# Shaping a nanobody against a stress-response A/B barrel protein

Our target is a stress-response A/B barrel domain-containing protein from Micrococcales, or possibly one domain of it.

Target sequence: MSLRHIVLWRLDADDADTRALHAEELRTRLEGLQDVIPEIDSIQVGPNVAFPGANWDVALVSEFADAEALERYIVHPAHQEVVEFVRSVTKDRAAIDVPL

Starting nanobody: EVQLLESGGGEVQPGGSLRLSCAASGFTFGDYIMSWYRQAPGKQREWVSTIAGEGFIGYAESVKGRFTISRDNAKNTLYLQMSSLRAEDTAVYYCAKENYGGGKPVSIADDDYWGQGTLVTVKP

A model of the two together, with the target as the first chain:
Amino acid sequence: MSLRHIVLWRLDADDADTRALHAEELRTRLEGLQDVIPEIDSIQVGPNVAFPGANWDVALVSEFADAEALERYIVHPAHQEVVEFVRSVTKDRAAIDVPL
Amino acid sequence: EVQLLESGGGEVQPGGSLRLSCAASGFTFGDYIMSWYRQAPGKQREWVSTIAGEGFIGYAESVKGRFTISRDNAKNTLYLQMSSLRAEDTAVYYCAKENYGGGKPVSIADDDYWGQGTLVTVKP
């Protein structure tokens, strides 16, 4: 069953310039995984552009052919390196996996 | 309450082997992705290995071919078989319950989803 993997983050930094740099680096690193992890059918990462006090800061929306593809993505060494960066610049995470 | 208890650490000579165990309670063990991390003195905690629900396994390049992660869901236990140990493997090893992506959520304190750790010392 095809699925959409959605993740939201809140950035840890308070400074607007640092927050923008971290959001762009999240986007670059996460979207770059598509070049090395063939299980990723699609991946888009972007910063929040509305309601900055109310909304989360960065979103990932991705698609996988099935749960096995998602699990292969999760355990992939390239993904784990990016997770170390994500952990260093974010303070909150929420995730959901929904059927397509 | 989630509890993770690592054991099996100790002192070994270079090239030796150890088997680490992590006893888990307080959650449905078979439903979660599990990982090992390690922290050497003065360094940040680093990822070692992750095992997902259908037997998919990942290893850090530094341990690939030498370490084997496994789990026994009936016993709620995670394992790390370590062989060909080197001085650089000296660290406290931590068992972790993952919340997607193989990492600890940033908003959770280090002790919330981690065990207390077990020390592995590989002699020079």

The target's site combines a helical surface, from Ala67 to Arg87, with a strand running from Lys91 to Asp97 and the loop residues Trp56 and Thr90. All mutations are in the nanobody, whose binding loops are CDR1, CDR2 and CDR3, and numbering is sequential along each chain. The structures and binding outcomes you will meet are computed predictions, with no measurements behind them.

## 1. Thr50Val and Gly58Trp

We begin in CDR2 with Thr50Val and Gly58Trp. The starting design, our running best, cannot be placed reliably on the target, so its contacts are unknown. The double mutant is a poorer predicted binder. Its placement is also uncertain, and we cannot separate the two mutations.

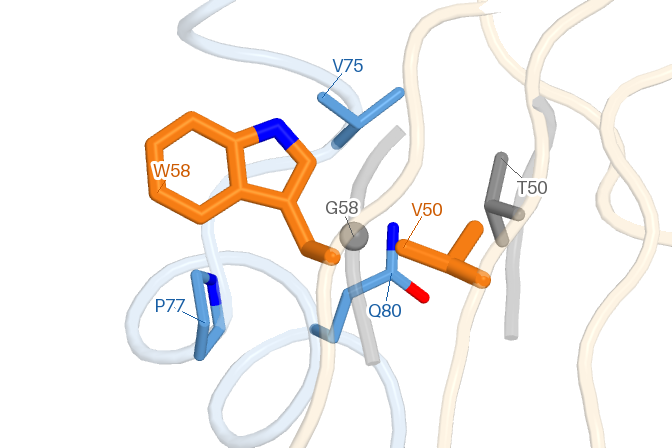
Thr50Val and Gly58Trp, with old side chains in gray, new ones in orange, and target Val75, Pro77 and Gln80 in blue. Dashes in these pictures mark polar contacts in a single prediction; some don't hold up in repeat predictions, and the text doesn't count them.

## 2. Phe56Tyr

Back on the starting design, Phe56Tyr adds a hydroxyl to a CDR2 ring with no established partners. Predicted binding is about the same. The tyrosine is modelled against target Glu68, Glu71 and Arg72, but this brings no clear advantage, and it is not kept.

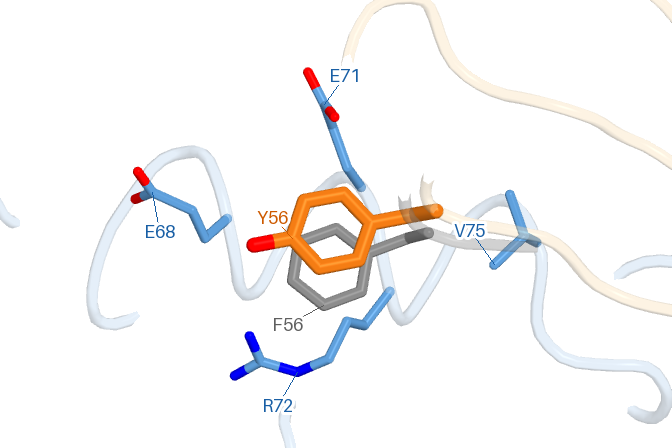
Phe56Tyr beside target Glu68, Glu71, Arg72 and Val75.

## 3. Gly58Ala

Gly58Ala adds just a methyl group to a CDR2 glycine whose contacts are unknown. This gives a poorer predicted binder than the start. The design has no dependable placement, so we can only suspect that the position needs glycine's small size or backbone freedom.

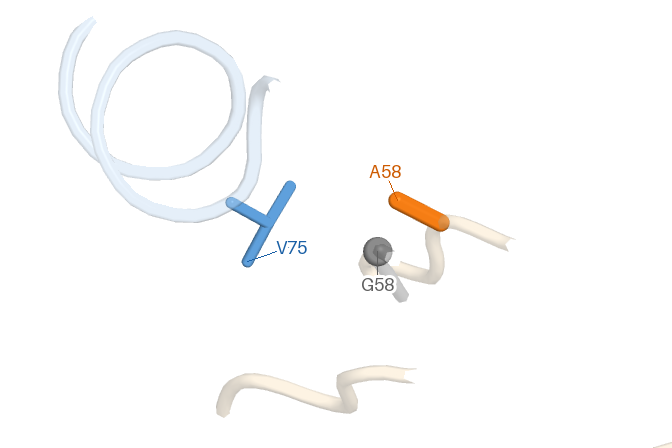
Gly58Ala near target Val75.

## 4. Ala52Tyr

Ala52Tyr puts a large aromatic ring in place of a small CDR2 side chain, again without known partners. The design is a poorer predicted binder. Crowding is possible, but the complex remains too uncertain to show it.

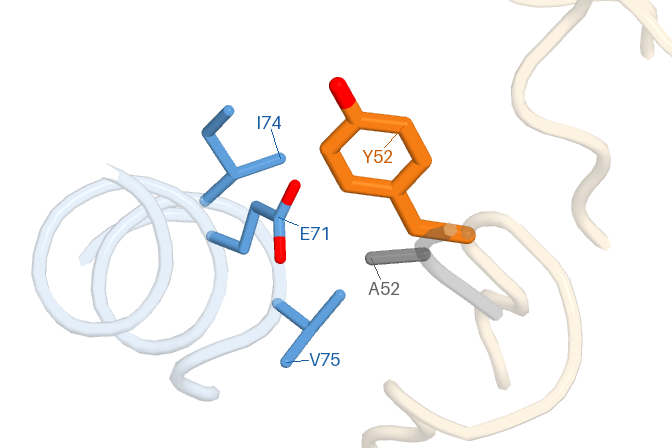
Ala52Tyr with target Glu71, Ile74 and Val75.

## 5. Gly101His

In CDR3, Gly101His replaces a flexible glycine to which we can assign no contacts. We get a poorer predicted binder, and the start remains the running best. No reliable interface emerges to explain the loss.

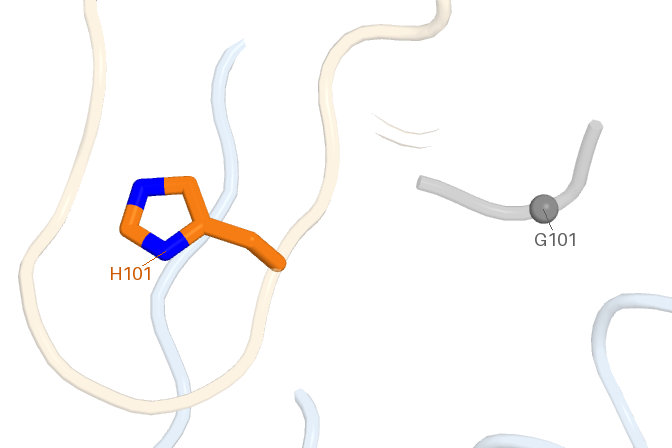
Gly101His, with the old binder laid onto the new pose and no target residue close enough to draw.

## 6. Glu54Leu and Asp112Arg

Next come Glu54Leu in CDR2 and Asp112Arg in CDR3, replacing two acids whose partners are undefined. The result is a far better predicted binder and becomes the running best, with both mutations carried forward.

Now we have an interface to read. Binder Leu54 rests against target Ala67, Glu68 and Glu71, and its backbone hydrogen-bonds to Glu71. Binder Arg112 lies against target Arg87, despite their like charges. Removing acids may ease repulsion from this acid-rich site, and leucine can cover the carbon portions of the glutamates. Neither mutation appears alone, so the credit belongs to the pair.

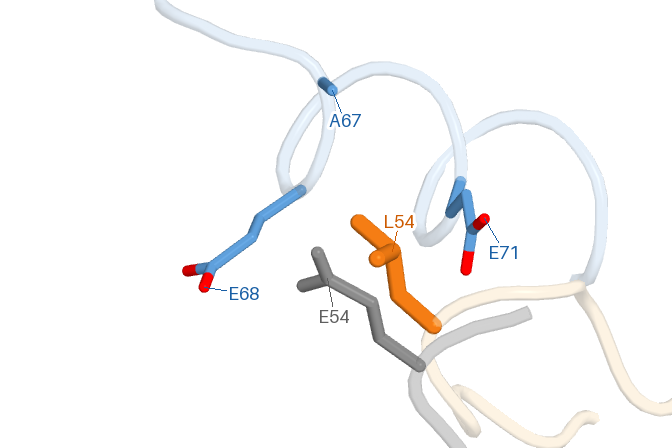
Glu54Leu beside target Ala67, Glu68 and Glu71.

## 7. Gly58Asn

Gly58Asn gives a polar side chain to the CDR2 glycine, which in the running best just grazes target Val75. This design is a far poorer predicted binder. It no longer docks convincingly, which, together with the alanine result, suggests that the local space or backbone shape suits glycine.

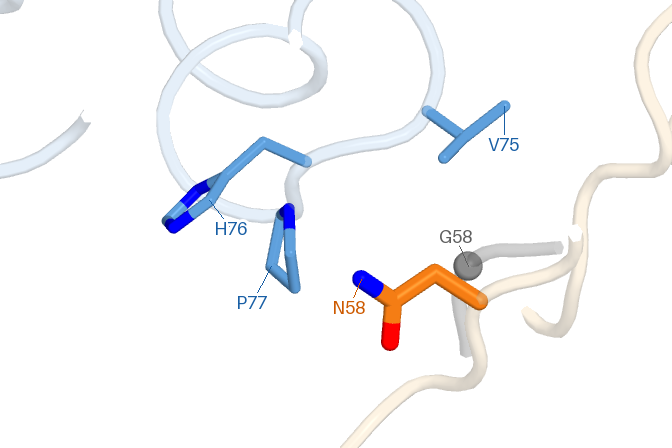
Gly58Asn near target Val75, His76 and Pro77.

## 8. Phe56Tyr

Phe56Tyr returns in the new background, where the CDR2 phenylalanine lies across target Glu68, Glu71 and Arg72. It yields a comparable predicted binder, so phenylalanine stays. Tyrosine preserves the packing and adds a hydrogen bond to target Arg72. Such a bond may do little more than replace bonds to water.

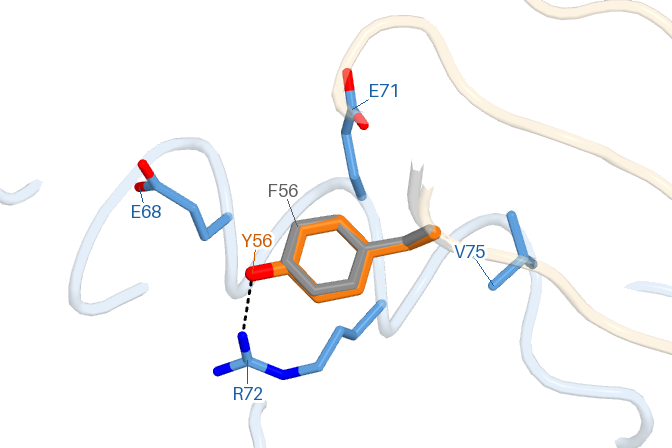
Phe56Tyr with target Glu68, Glu71, Arg72 and Val75.

## 9. Leu54Phe and Asp111Asn

Leu54Phe enlarges the CDR2 residue touching target Ala67, Glu68 and Glu71, while Asp111Asn neutralizes the CDR3 acid that forms a salt bridge with target Arg87. Together they make a far poorer predicted binder.

Phenylalanine retains leucine's contacts, but asparagine finds no lasting partner. The nanobody shifts: its Asn99 loses a backbone hydrogen bond to target Arg93, and its Tyr100 and Pro105 leave target Ile74 and Trp56, respectively. The missing salt bridge is a plausible cause, although the larger ring could contribute.

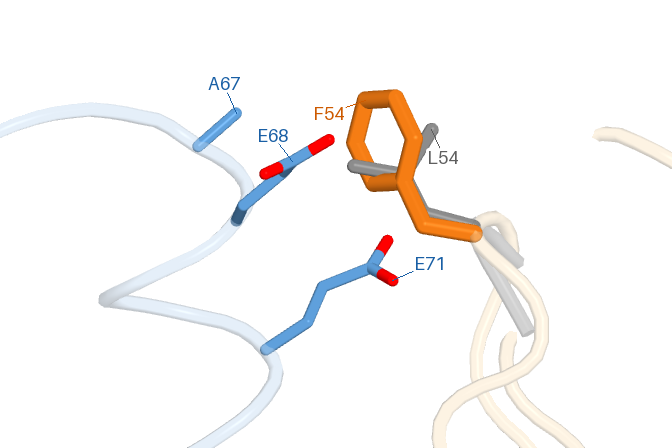
Leu54Phe beside target Ala67, Glu68 and Glu71.

## 10. Ile108Tyr

Ile108Tyr changes a CDR3 residue that nestles among target Arg87, Thr90, Lys91 and Asp92, with backbone hydrogen bonds to Arg87 and Lys91. Predicted binding is essentially unchanged, and we keep isoleucine.

The tyrosine holds no persistent contact. Binder Pro105 leaves target Trp56 and Ala94, and binder Val106 loses its backbone pairing with target Arg93. In exchange, binder Gly103 pairs with that arginine's backbone, while target Arg87 gains a hydrogen bond from binder Tyr37 and a salt bridge from binder Glu98. These gains may offset the losses, so similar outcomes can hide different interfaces.

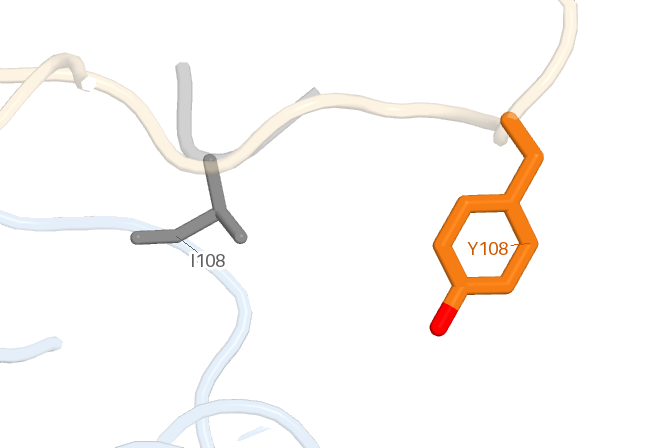
Ile108Tyr, with the old binder overlaid on the new pose and no target residue near enough to show.

## 11. Leu54Ile and Pro105Tyr

Leu54Ile reshapes the CDR2 contact with target Ala67, Glu68 and Glu71, and Pro105Tyr replaces the CDR3 proline resting on target Trp56 and Ala94. The pair gives a poorer predicted binder.

Of those target partners, isoleucine keeps only Glu71 and tyrosine only Trp56. Backbone hydrogen bonds also disappear, from binder positions 53 and 54 to target Glu71 and from binder Ile108 to target Arg87. Both loops seem to fit less closely, and either mutation could be responsible.

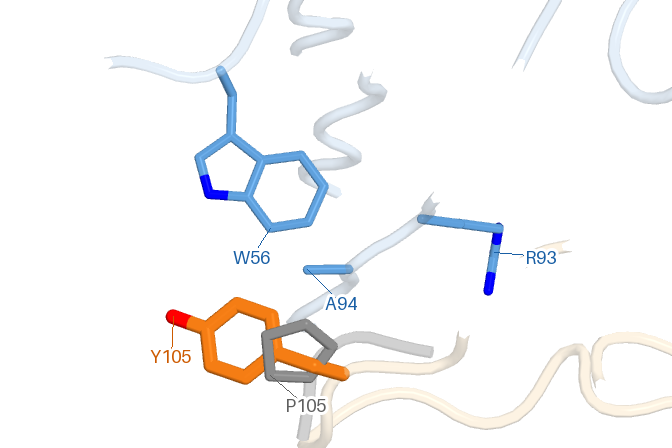
Pro105Tyr with target Trp56, Arg93 and Ala94.

## 12. Thr50Ser

Thr50Ser removes a methyl group from a CDR2 residue touching target Val75. What results is a poorer predicted binder. Serine still reaches the valine, so no lost partner explains the drop, though threonine may cover that nonpolar surface more fully.

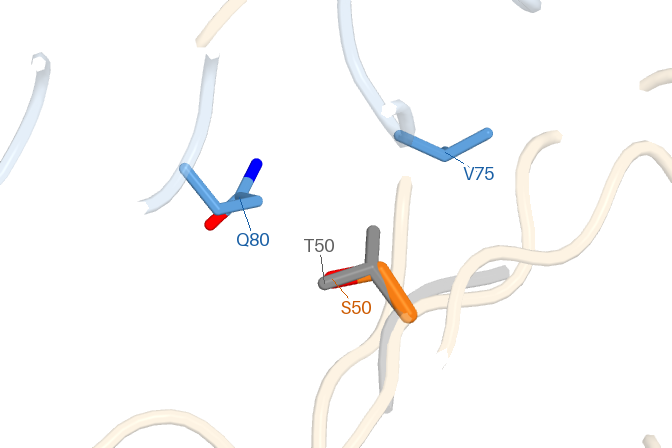
Thr50Ser near target Val75 and Gln80.

## 13. Gly58Val and Pro105His

Gly58Val alters the CDR2 glycine that skims target Val75, and Pro105His the CDR3 proline against target Trp56 and Ala94. This combination is a far poorer predicted binder.

Binder Val58 and Ile33 now both press against target Val75. The histidine touches target Trp56 and Asp92 but misses Ala94, and binder Ile108 loses its backbone hydrogen bond to target Arg87. Added contact, then, need not mean a better fit. The loss is consistent with a preference for glycine at 58, but histidine may share the blame.

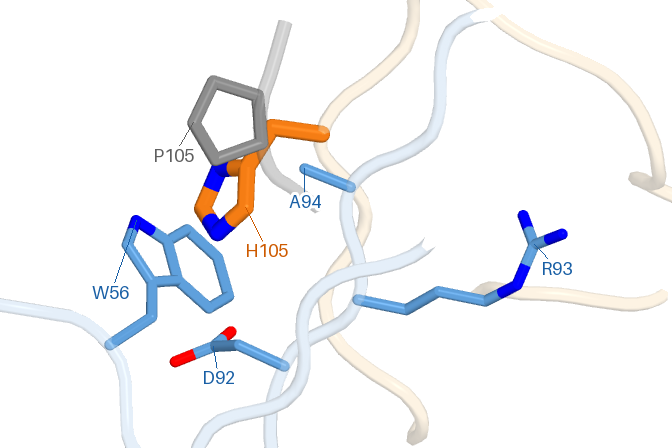
Pro105His with target Trp56, Asp92, Arg93 and Ala94.

## 14. Phe56Pro

Phe56Pro exchanges the CDR2 aromatic ring lying on target Glu68, Glu71 and Arg72 for a compact ring tied to the backbone. We obtain a better predicted binder, and it becomes the running best. Proline touches the same residues, so an aromatic side chain appears unnecessary. The contacts alone don't explain the gain; proline may hold the loop in a suitable shape.

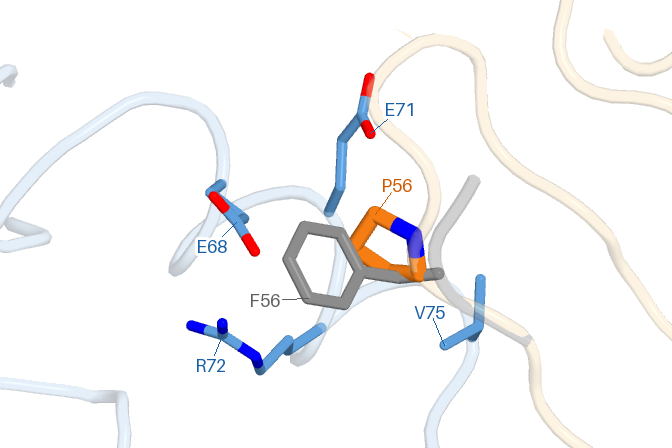
Phe56Pro beside target Glu68, Glu71, Arg72 and Val75.

## 15. Ile108Glu

Ile108Glu puts a charge where CDR3 meets target Arg87, Thr90, Lys91 and Asp92 and pairs with the Lys91 backbone. Against the new running best, it is a poorer predicted binder.

Glutamate makes no stable contact, and the nanobody moves. Binder Glu98 gains a salt bridge to target Arg87, but binder Asn99 loses its bond to target Arg93, and binder Pro105 leaves target Trp56 and Ala94. Like tyrosine, glutamate gives up isoleucine's contacts, apparently with less compensation.

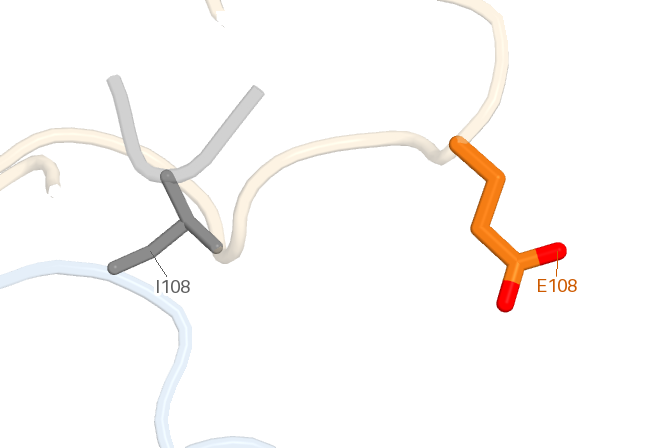
Ile108Glu, with the old binder laid onto the new pose and no target residue within drawing distance.

## 16. Leu54Trp

Leu54Trp brings the largest side chain to the CDR2 position touching target Ala67, Glu68 and Glu71. The design is a far poorer predicted binder. Its position on the target becomes uncertain, suggesting that this patch cannot accommodate so bulky a ring.

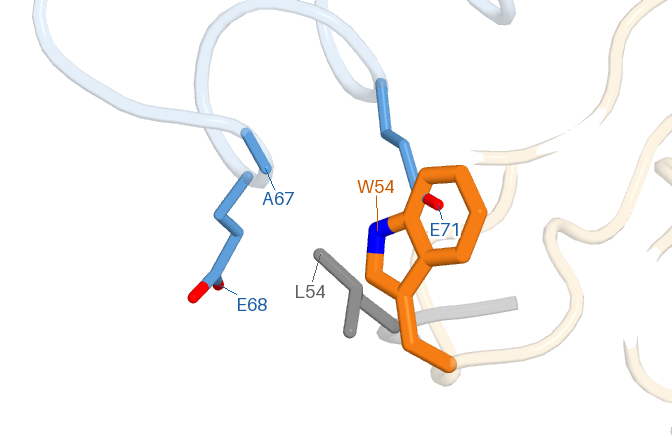
Leu54Trp, with the variant laid onto the earlier design's pose beside target Ala67, Glu68 and Glu71.

## 17. Gly53Ile

Gly53Ile adds a branched side chain to a CDR2 residue whose backbone hydrogen-bonds to target Glu71. This is a better predicted binder and takes over as the running best.

The bond persists, and over in CDR3, binder Gly103 gains a backbone pairing with target Ala95. Isoleucine itself adds no packing against the target, so its benefit may be indirect, perhaps through restricting the loop's shape.

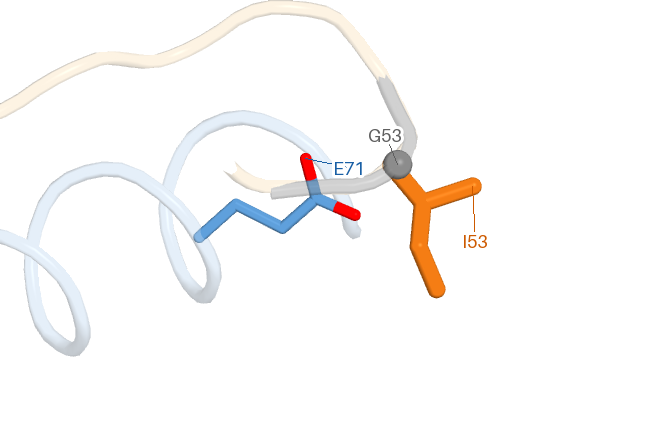
Gly53Ile beside target Glu71.

## 18. Ser107Asp

Ser107Asp introduces an acid where CDR3 only brushes target Lys91 and Asp92. The design is a similar predicted binder, and serine stays. The aspartate sits near the like charge of target Asp92, and binder Pro105 loses contact with target Ala94. Both changes look unfavorable, so the contacts don't explain the tolerance.

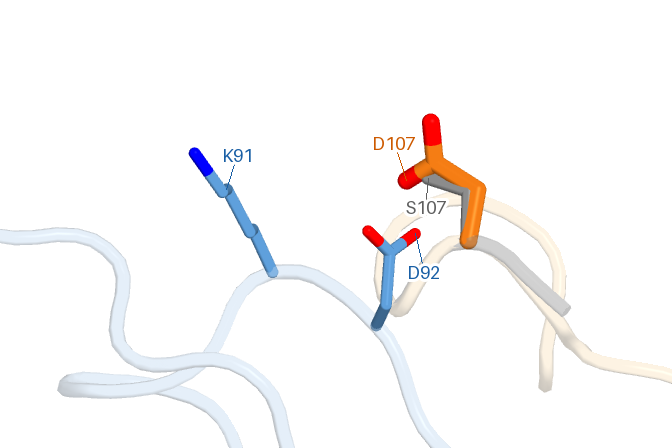
Ser107Asp with target Lys91 and Asp92.

## 19. Ala52Tyr and Ile108Gln

Ala52Tyr enlarges the CDR2 alanine against target Glu71, while Ile108Gln replaces the CDR3 isoleucine among target Arg87, Thr90, Lys91 and Asp92. The outcome is a far poorer predicted binder, with no trustworthy placement. Crowding at 52 and lost nonpolar packing at 108 are both plausible. Ala52Tyr was unfavorable alone in the starting design, but glutamine's share is unknown.

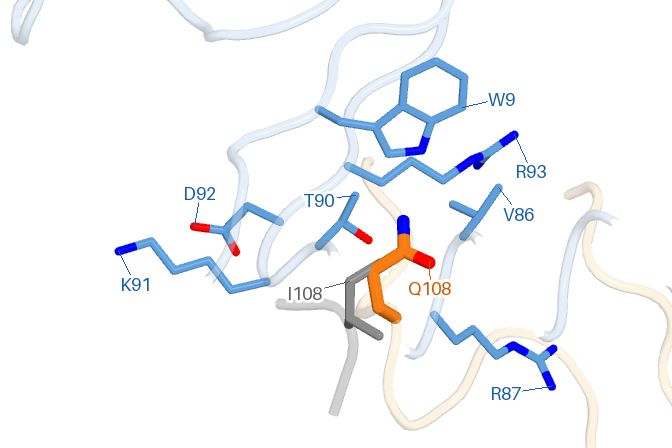
Ile108Gln among target residues including Arg87, Thr90, Lys91 and Asp92.

## What this target wants from a binder

The best overall is design 17, carrying Gly53Ile, Glu54Leu, Phe56Pro and Asp112Arg. It is a far better predicted binder than the start, with a confidently modelled interface.

Final sequence: EVQLLESGGGEVQPGGSLRLSCAASGFTFGDYIMSWYRQAPGKQREWVSTIAILGPIGYAESVKGRFTISRDNAKNTLYLQMSSLRAEDTAVYYCAKENYGGGKPVSIADDRYWGQGTLVTVKP

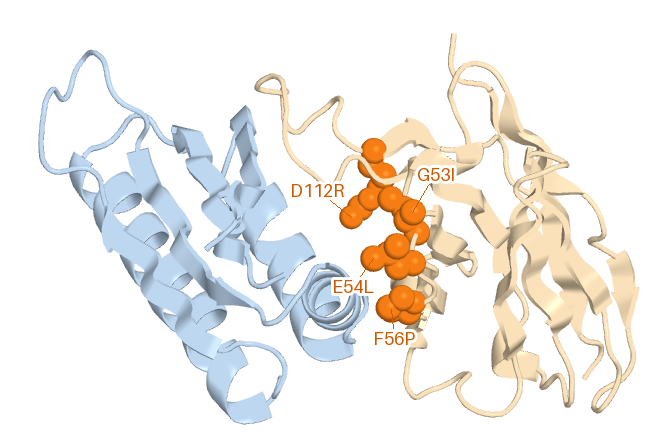
The whole final complex, with the target pale blue, the binder pale orange and side chains that differ from the start as orange spheres.

Along the target's helical stretch from Ala67 to Val75, the predictions favor an uncharged CDR2 with modestly sized side chains: Thr50, Ala52, Ile53, Leu54 and Pro56, with glycine at 58. Its backbone supplies hydrogen bonds to target Glu71. Nearby, binder Ile33 and Tyr100 cover target Ile74, and the binder's framework Trp47 meets target Pro77 and Gln80, though no mutation tests these contacts.

Along the target's strand, they favor backbone pairing from binder Gly103, Val106 and Ile108, with nonpolar packing from binder Pro105 and Ile108. Charges sit where they have partners: binder Asp111 with target Arg87 and, in the final model, binder Arg112 with target Glu84.

The predictions discourage replacing the binder's glycines at 58 and 101, trimming Thr50, placing large rings at 52 or 54, or putting an acid at 108. They also favor keeping binder Pro105 and Asp111, although that evidence comes only from paired mutations.